Side-chain swaps in a nanobody against Staphylococcus peroxiredoxin

The nanobody covers a patch of Staphylococcus peroxiredoxin made of two strand segments, the turn that joins them and neighbouring loops. All structures and effects on binding described here are computed, and none comes from a laboratory measurement.

Target sequence: MIEHDFYVKTHWEGGRNATGQISADHLNHEFSIPSELNGRGVGTNPDELLISAASGCITISLAATLERARLTFSKLIVNSKGTASLKDGLFKMEKIVHEPFIYVKTPSQKEKIENKINRLIKISDQNCMVSNSLRHNVKILIYPQVILE

Starting nanobody sequence: QVQLQESGGGLVAAGGSLRLSCAASGNSVSNLYVGWYRQAPGKERELVASIFNAGFLDYADSVKGRFTISRDNAKNTVYLAMASLKPEDTAVYYCAAIPLGDLGGYRIRESDLAYWGQGTQVTVSS

Predicted starting complex, target first:
Amino acid sequence: MIEHDFYVKTHWEGGRNATGQISADHLNHEFSIPSELNGRGVGTNPDELLISAASGCITISLAATLERARLTFSKLIVNSKGTASLKDGLFKMEKIVHEPFIYVKTPSQKEKIENKINRLIKISDQNCMVSNSLRHNVKILIYPQVILE
Amino acid sequence: QVQLQESGGGLVAAGGSLRLSCAASGNSVSNLYVGWYRQAPGKERELVASIFNAGFLDYADSVKGRFTISRDNAKNTVYLAMASLKPEDTAVYYCAAIPLGDLGGYRIRESDLAYWGQGTQVTVSS
């Protein structure tokens, strides 16, 4: 088994209403507790970072799945929403919903993708590392559309 | 500094309704996490319902669908509306609170609550 490590560093001074810095090789941003949870609401936050990882991963996986199926598309736009709850005193991310929009230039391209869309989405989700890491704790739902430009 | 005063308890027949009130002073209820706890004789105190804000409400499974927690910022009061009451709901009901700025993370435990009311008795007769 070959393993690879990814590294993130956070820096934080103070209590709940402080701000901090999150950094990695390709990430450098201020963060705090979001205003929805009565924090400072400055910079990014753990909730949107989790959703961002899921959204980026499913986007990459869908692009790769379409390419391997030799299905032509012009671009992908994926809107993602995470839903949090409070249960037994614990805040939890309950679900993440992805809405991929697959843009194509011809009706033939649209038909080819739509005929396979359920399988394409299933494969994309199965190949997504973040979806696989979350699936037993966070419900993942994917509702695609194919859009003729 | 925060003071909590419960009211609205009493004797009610099974199937009946009550509304408990938790009036706060010393801080705005909009700055507080507020929970209702209950303790029946011989049992441990348990969370009934809590409000973090309008988007985050927490209910024990045993009361879900029958009890509703709400907040009135103008009156600085948190309410527990109790419907379809059962003899098993008989207990002393306490409101408890902690300022949101004093929370330690993404978990809120009974032991974290700094302010407690004196309790109000609810008795449900068969």

Numbering is sequential along each chain and follows no antibody scheme. On the target, the strands span A84 to K87 and L90 to F91, joined by D88 and G89, while the loops contribute R16, N17 and E36 to N38. Every swap is in the nanobody. Each mutant is built on and compared with the reference, the best design so far, which is initially the starting sequence.

Mutant 1. The swaps are F to K at position 56, D to I at position 58 and R to V at position 107, and the predicted verdict is destabilizing for binding. In the reference, CDR2 residue F56 rests on target L37, A84, S85, L86 and F91. Binder D58 hydrogen-bonds to the backbone of target D88 and G89, and CDR3 residue R107 to that of D88. The mutant cannot be placed reliably on the target. A charge on a largely nonpolar patch and the loss of two hydrogen-bonding side chains are both plausible causes. The reference stands.

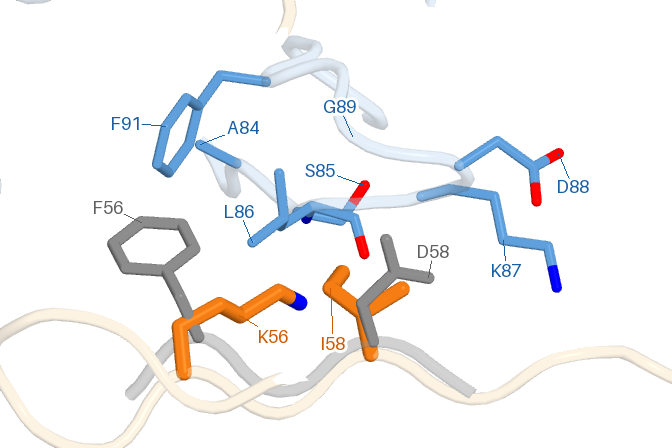
F to K at position 56 and D to I at position 58, overlaid on the reference pose, with old side chains gray, new ones orange and target A84 to G89 and F91 blue. Dashes in these pictures mark polar contacts in a single prediction; the text follows the consensus of the predictions, so the two can differ.

Mutant 2. With F to A at position 56, Y to H at position 59 and L to T at position 103, affinity will probably decrease. No dependable binding geometry emerges. Binder Y59 bonds to target K87 through its backbone, which histidine could also supply, and L103 only grazes target R16. Removal of the F56 ring is therefore the likeliest cause, although it is not tested alone. The swaps are dropped.

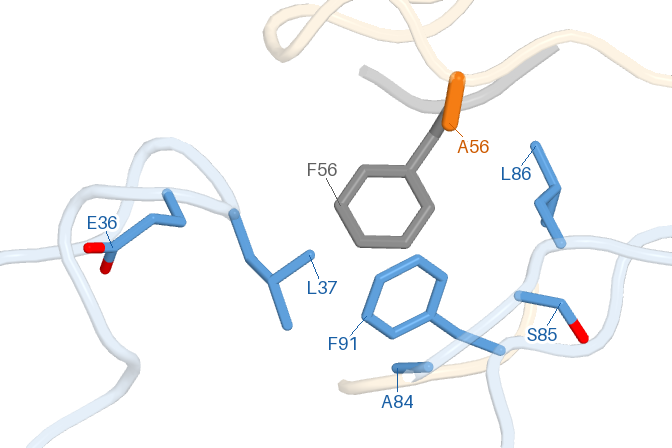
F to A at position 56, with target E36, L37, A84 to L86 and F91.

Mutant 3. Relative to the reference, G to D at position 101 raises predicted affinity. This CDR3 glycine brushes target R16 and N17, and the aspartate extends that light contact to N38. Elsewhere, binder L103 now settles against target R16, and Y106 against P46. An acidic group may suit these polar loops and their arginine, though no salt bridge appears. This mutant becomes the reference.

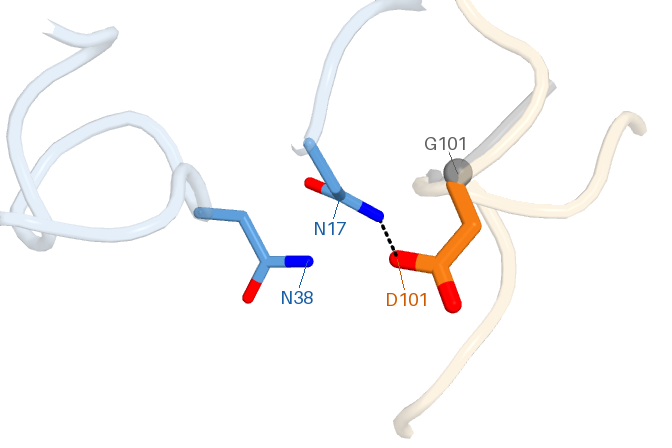
G to D at position 101, with target N17 and N38.

Mutant 4. After L to V at position 103, the modelled complex stays about as stable as before. Like leucine, valine lies against target R16, and it adds a backbone hydrogen bond to that residue. The extra bond brings no evident benefit, and leucine is retained.

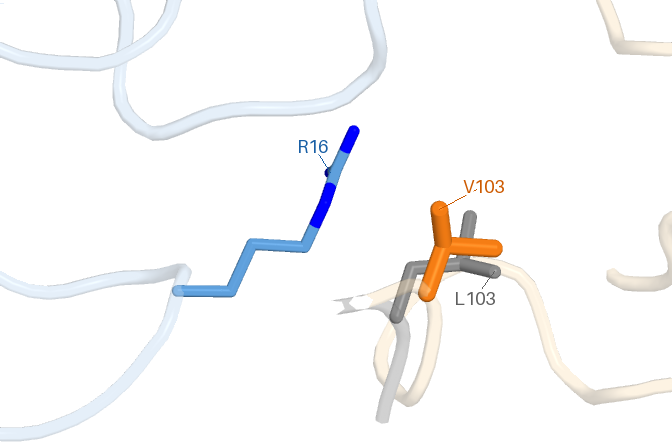
L to V at position 103, with target R16.

Mutant 5. In terms of predicted binding, F to L at position 52, P to E at position 99 and L to R at position 103 are together a large step backward. The mutant has no trustworthy pose. CDR2 residue F52 normally presses on target L37 and F91, which leucine may cover less well, and arginine at 103 would put a positive charge beside target R16. Binder P99 has no persistent contact. The causes cannot be separated, and the reference is unchanged.

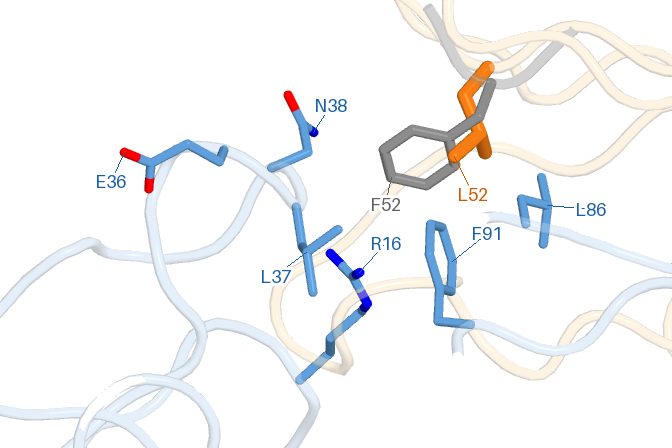
F to L at position 52, overlaid on the reference pose, with target R16, E36 to N38, L86 and F91.

Mutant 6. The swaps are Y to L at position 33, D to S at position 58 and L to M at position 103, and the computed verdict is strongly destabilizing. The bound arrangement becomes uncertain. CDR1 residue Y33 only skims target L86, and methionine preserves the nonpolar character of L103. Serine may be too short to reproduce the bonds from binder D58 to the target turn, but this is an inference. None is kept.

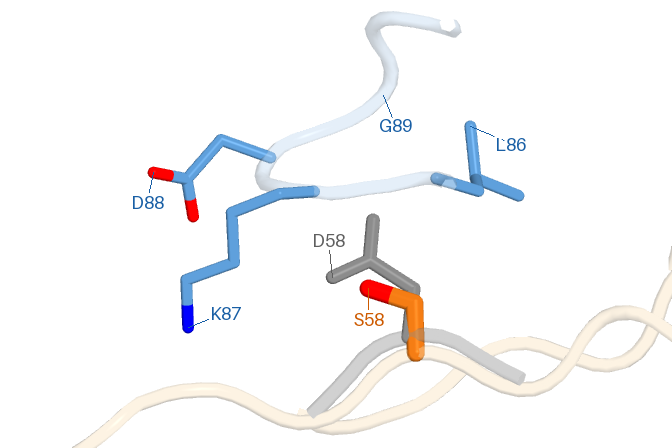
D to S at position 58, overlaid on the reference pose, with target L86 to G89.

Mutant 7. With I to T at position 108, affinity will probably decrease sharply. Binder I108 forms a backbone-to-backbone hydrogen bond with target G89, and this single swap leaves no credible pose. Threonine has the same backbone groups, so the contact alone does not explain the result. The larger, nonpolar isoleucine may hold CDR3 in the shape that presents this bond. It stays in place.

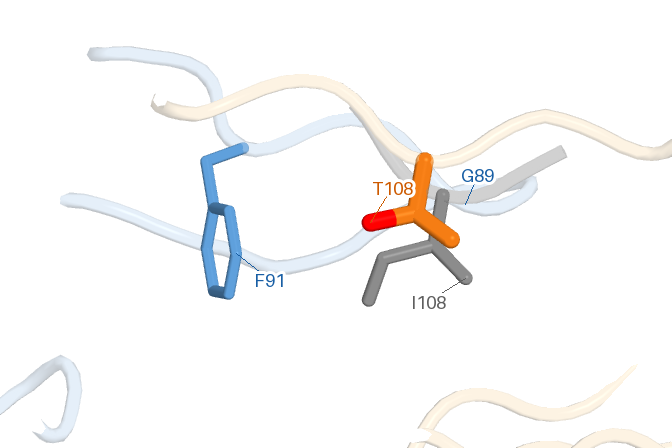
I to T at position 108, with target G89 and F91.

Mutant 8. Against the reference, G to R at position 55 raises predicted affinity. The CDR2 glycine has no lasting contact, whereas arginine reaches target E36 and lies against it. Added contact area and opposite charges probably both help, although no salt bridge is seen. This mutant is the new reference.

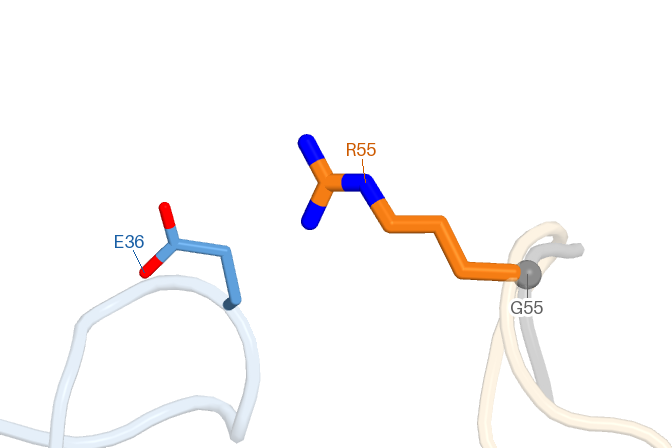
G to R at position 55, with target E36.

Mutant 9. With L to V at position 103, now alongside R55, the modelled complex holds about as well as before. Valine here makes only glancing contact with target R16. Binder N53 gains a hydrogen bond to target N38, while D58 loses its bond to the G89 backbone. These shifts may offset each other, and the reference keeps leucine.

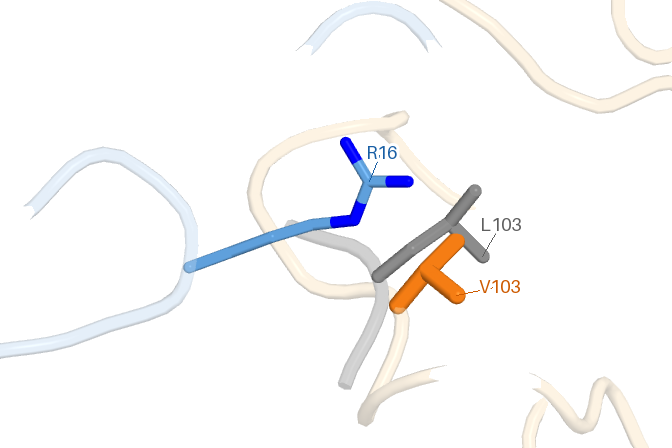
L to V at position 103, beside target R16.

Mutant 10. For predicted binding, D to T at position 58, L to A at position 100 and Y to G at position 106 amount to a major step backward. In the reference, CDR3 residue Y106 covers target L37, P46 and F91 and pairs its backbone with that of F91, while L100 leans on target N38. The mutant finds no reliable placement. It strips away the ring, shortens the leucine and removes the D58 carboxylate, any of which could contribute. All three swaps are discarded.

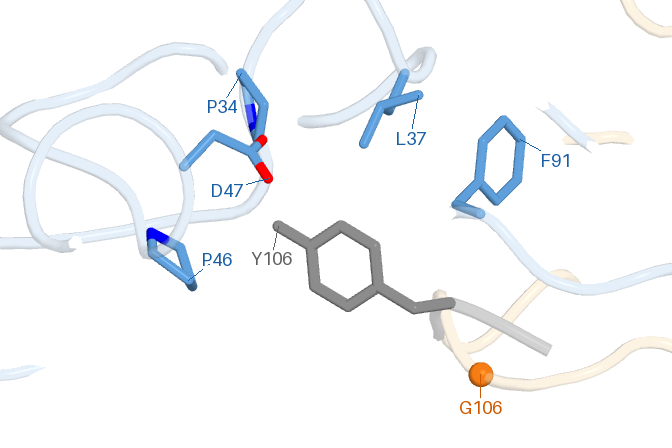
Y to G at position 106, overlaid on the reference pose, with target P34, L37, P46, D47 and F91.

Mutant 11. The swaps are F to Y at position 52, D to Y at position 58 and L to Y at position 103, and the predicted verdict is strongly destabilizing. No pose can be assigned with confidence. Binder F52 sits against target L37, N38 and F91, D58 against the turn, and L103 against R16. Bulkier side chains may crowd these sites, particularly at 58, where the carboxylate is also lost. The reference stands.

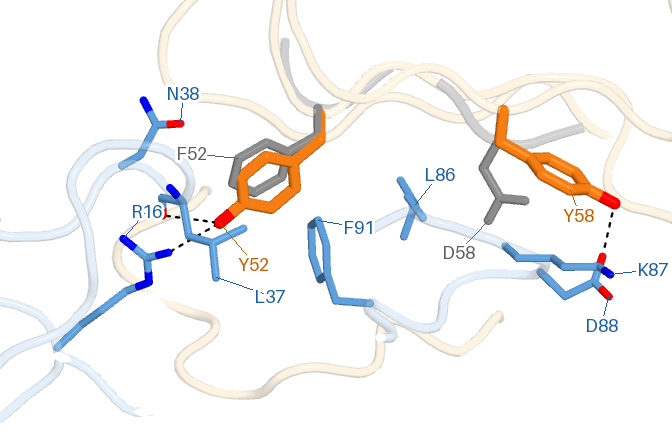
F to Y at position 52 and D to Y at position 58, with target R16, L37, N38, L86 to D88 and F91.

Mutant 12. With F to Y at position 52, D to G at position 101 and A to D at position 114, affinity will probably decrease. Y52 stays on target L37 and F91, gives up its packing on N38 and adds hydrogen bonds to R16 and the L37 backbone. Binder N53 gains a bond to N38, and position 114 makes no steady contact. Glycine at 101 forfeits the hydrogen bond that D101 by now makes to target N17, a likely cost in view of mutant 3. Because a pose survives, Y52 alone probably does not explain mutant 11. These swaps are not adopted.

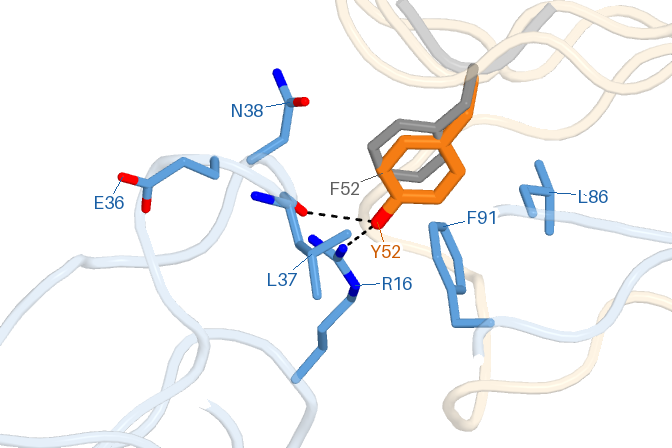
F to Y at position 52, with target R16, E36 to N38, L86 and F91.

Mutant 13. Compared with the reference, L to V at position 103, G to P at position 104 and A to D at position 114 raise predicted affinity. V103 trades packing on target R16 for a backbone hydrogen bond to it, while the other two CDR3 positions have no steady contact before or after. Valine alone is neutral in mutants 4 and 9, so the gain seems to need at least one of its companions. Proline may stiffen the loop, but its effect is not isolated. All three swaps enter the reference.

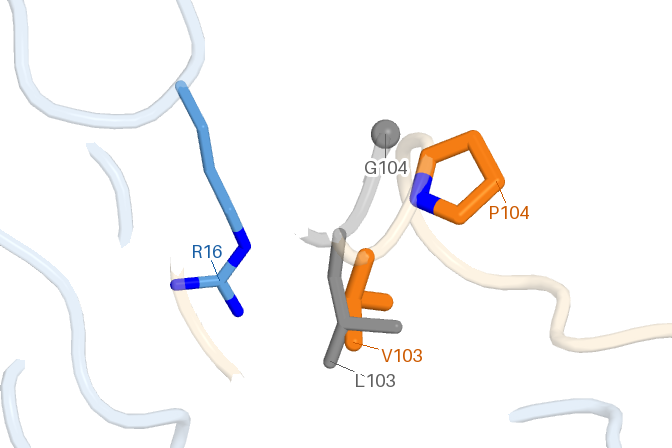
L to V at position 103 and G to P at position 104, with target R16.

Mutant 14. Owing to N to D at position 31, S to A at position 50 and P to R at position 99, the modelled complex strengthens. Binder S50 gives up a faint contact with target L86, and none of the new residues, one in each CDR, touches the target consistently. The contacts do not account for the gain. All three swaps are carried forward.

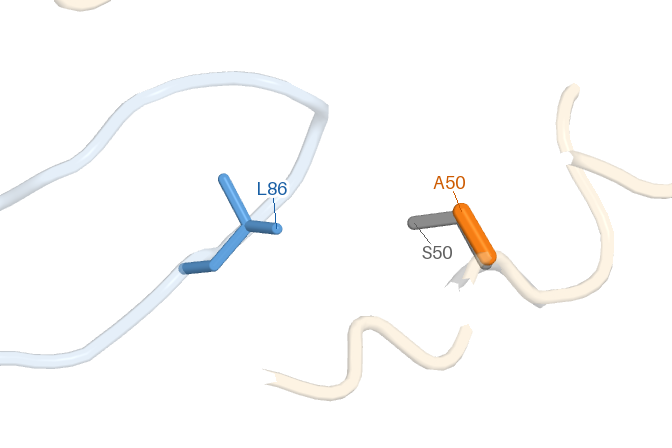
S to A at position 50, with target L86.

Mutant 15. In terms of predicted binding, F to A at position 56, Y to D at position 59 and Y to Q at position 106 are a large step backward. The mutant lacks a convincing pose. Binder F56 and Y106 both cover target L37 and F91, so losing the two rings probably leaves that nonpolar surface poorly matched. The swap at 59, whose backbone bonds to target K87, may also contribute. The reference is retained.

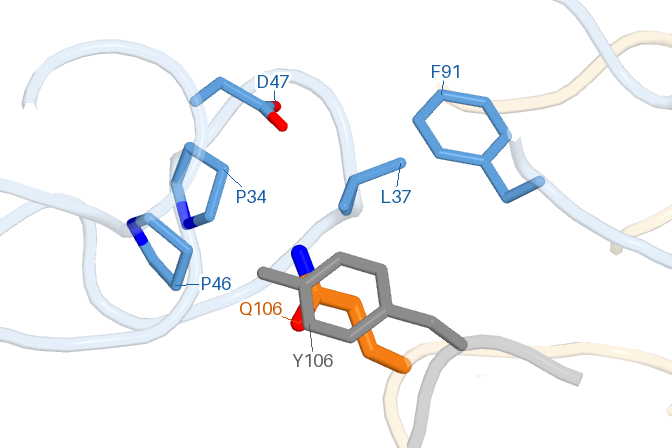
Y to Q at position 106, with target P34, L37, P46, D47 and F91.

The best design overall is mutant 14, which carries D31, A50, R55, R99, D101, V103, P104 and D114. It is predicted to bind far better than the starting nanobody, and its modelled interface is of moderate confidence.

Final nanobody sequence: QVQLQESGGGLVAAGGSLRLSCAASGNSVSDLYVGWYRQAPGKERELVAAIFNARFLDYADSVKGRFTISRDNAKNTVYLAMASLKPEDTAVYYCAAIRLDDVPGYRIRESDLDYWGQGTQVTVSS

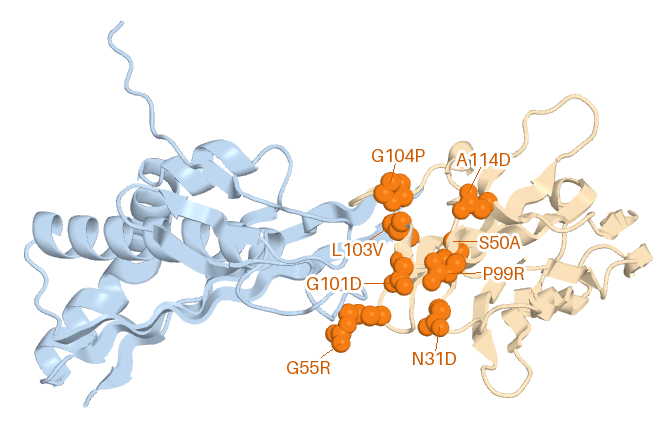
The final complex, with the target pale blue, the nanobody pale orange and side chains that differ from the start as orange spheres.

The predictions favor a binder that covers target L37 and F91 with aromatic rings, here F52, F56 and Y106. They also favor preserving the hydrogen bonds around the target turn, from D58 to the D88 and G89 backbone and from the backbones of Y59, Y106 and I108 to target K87, F91 and G89, respectively. Framework residue D61, never varied, adds a salt bridge to target K87. At the rim, the preferred side chains are arginine at 55 beside target E36 and aspartate at 101 near target N17, while position 103 accepts leucine or valine. The clearest swap to avoid is threonine in place of the nonpolar I108. Replacing F52, F56, Y106 or D58 also looks unfavorable, although each is changed only in combination with other swaps.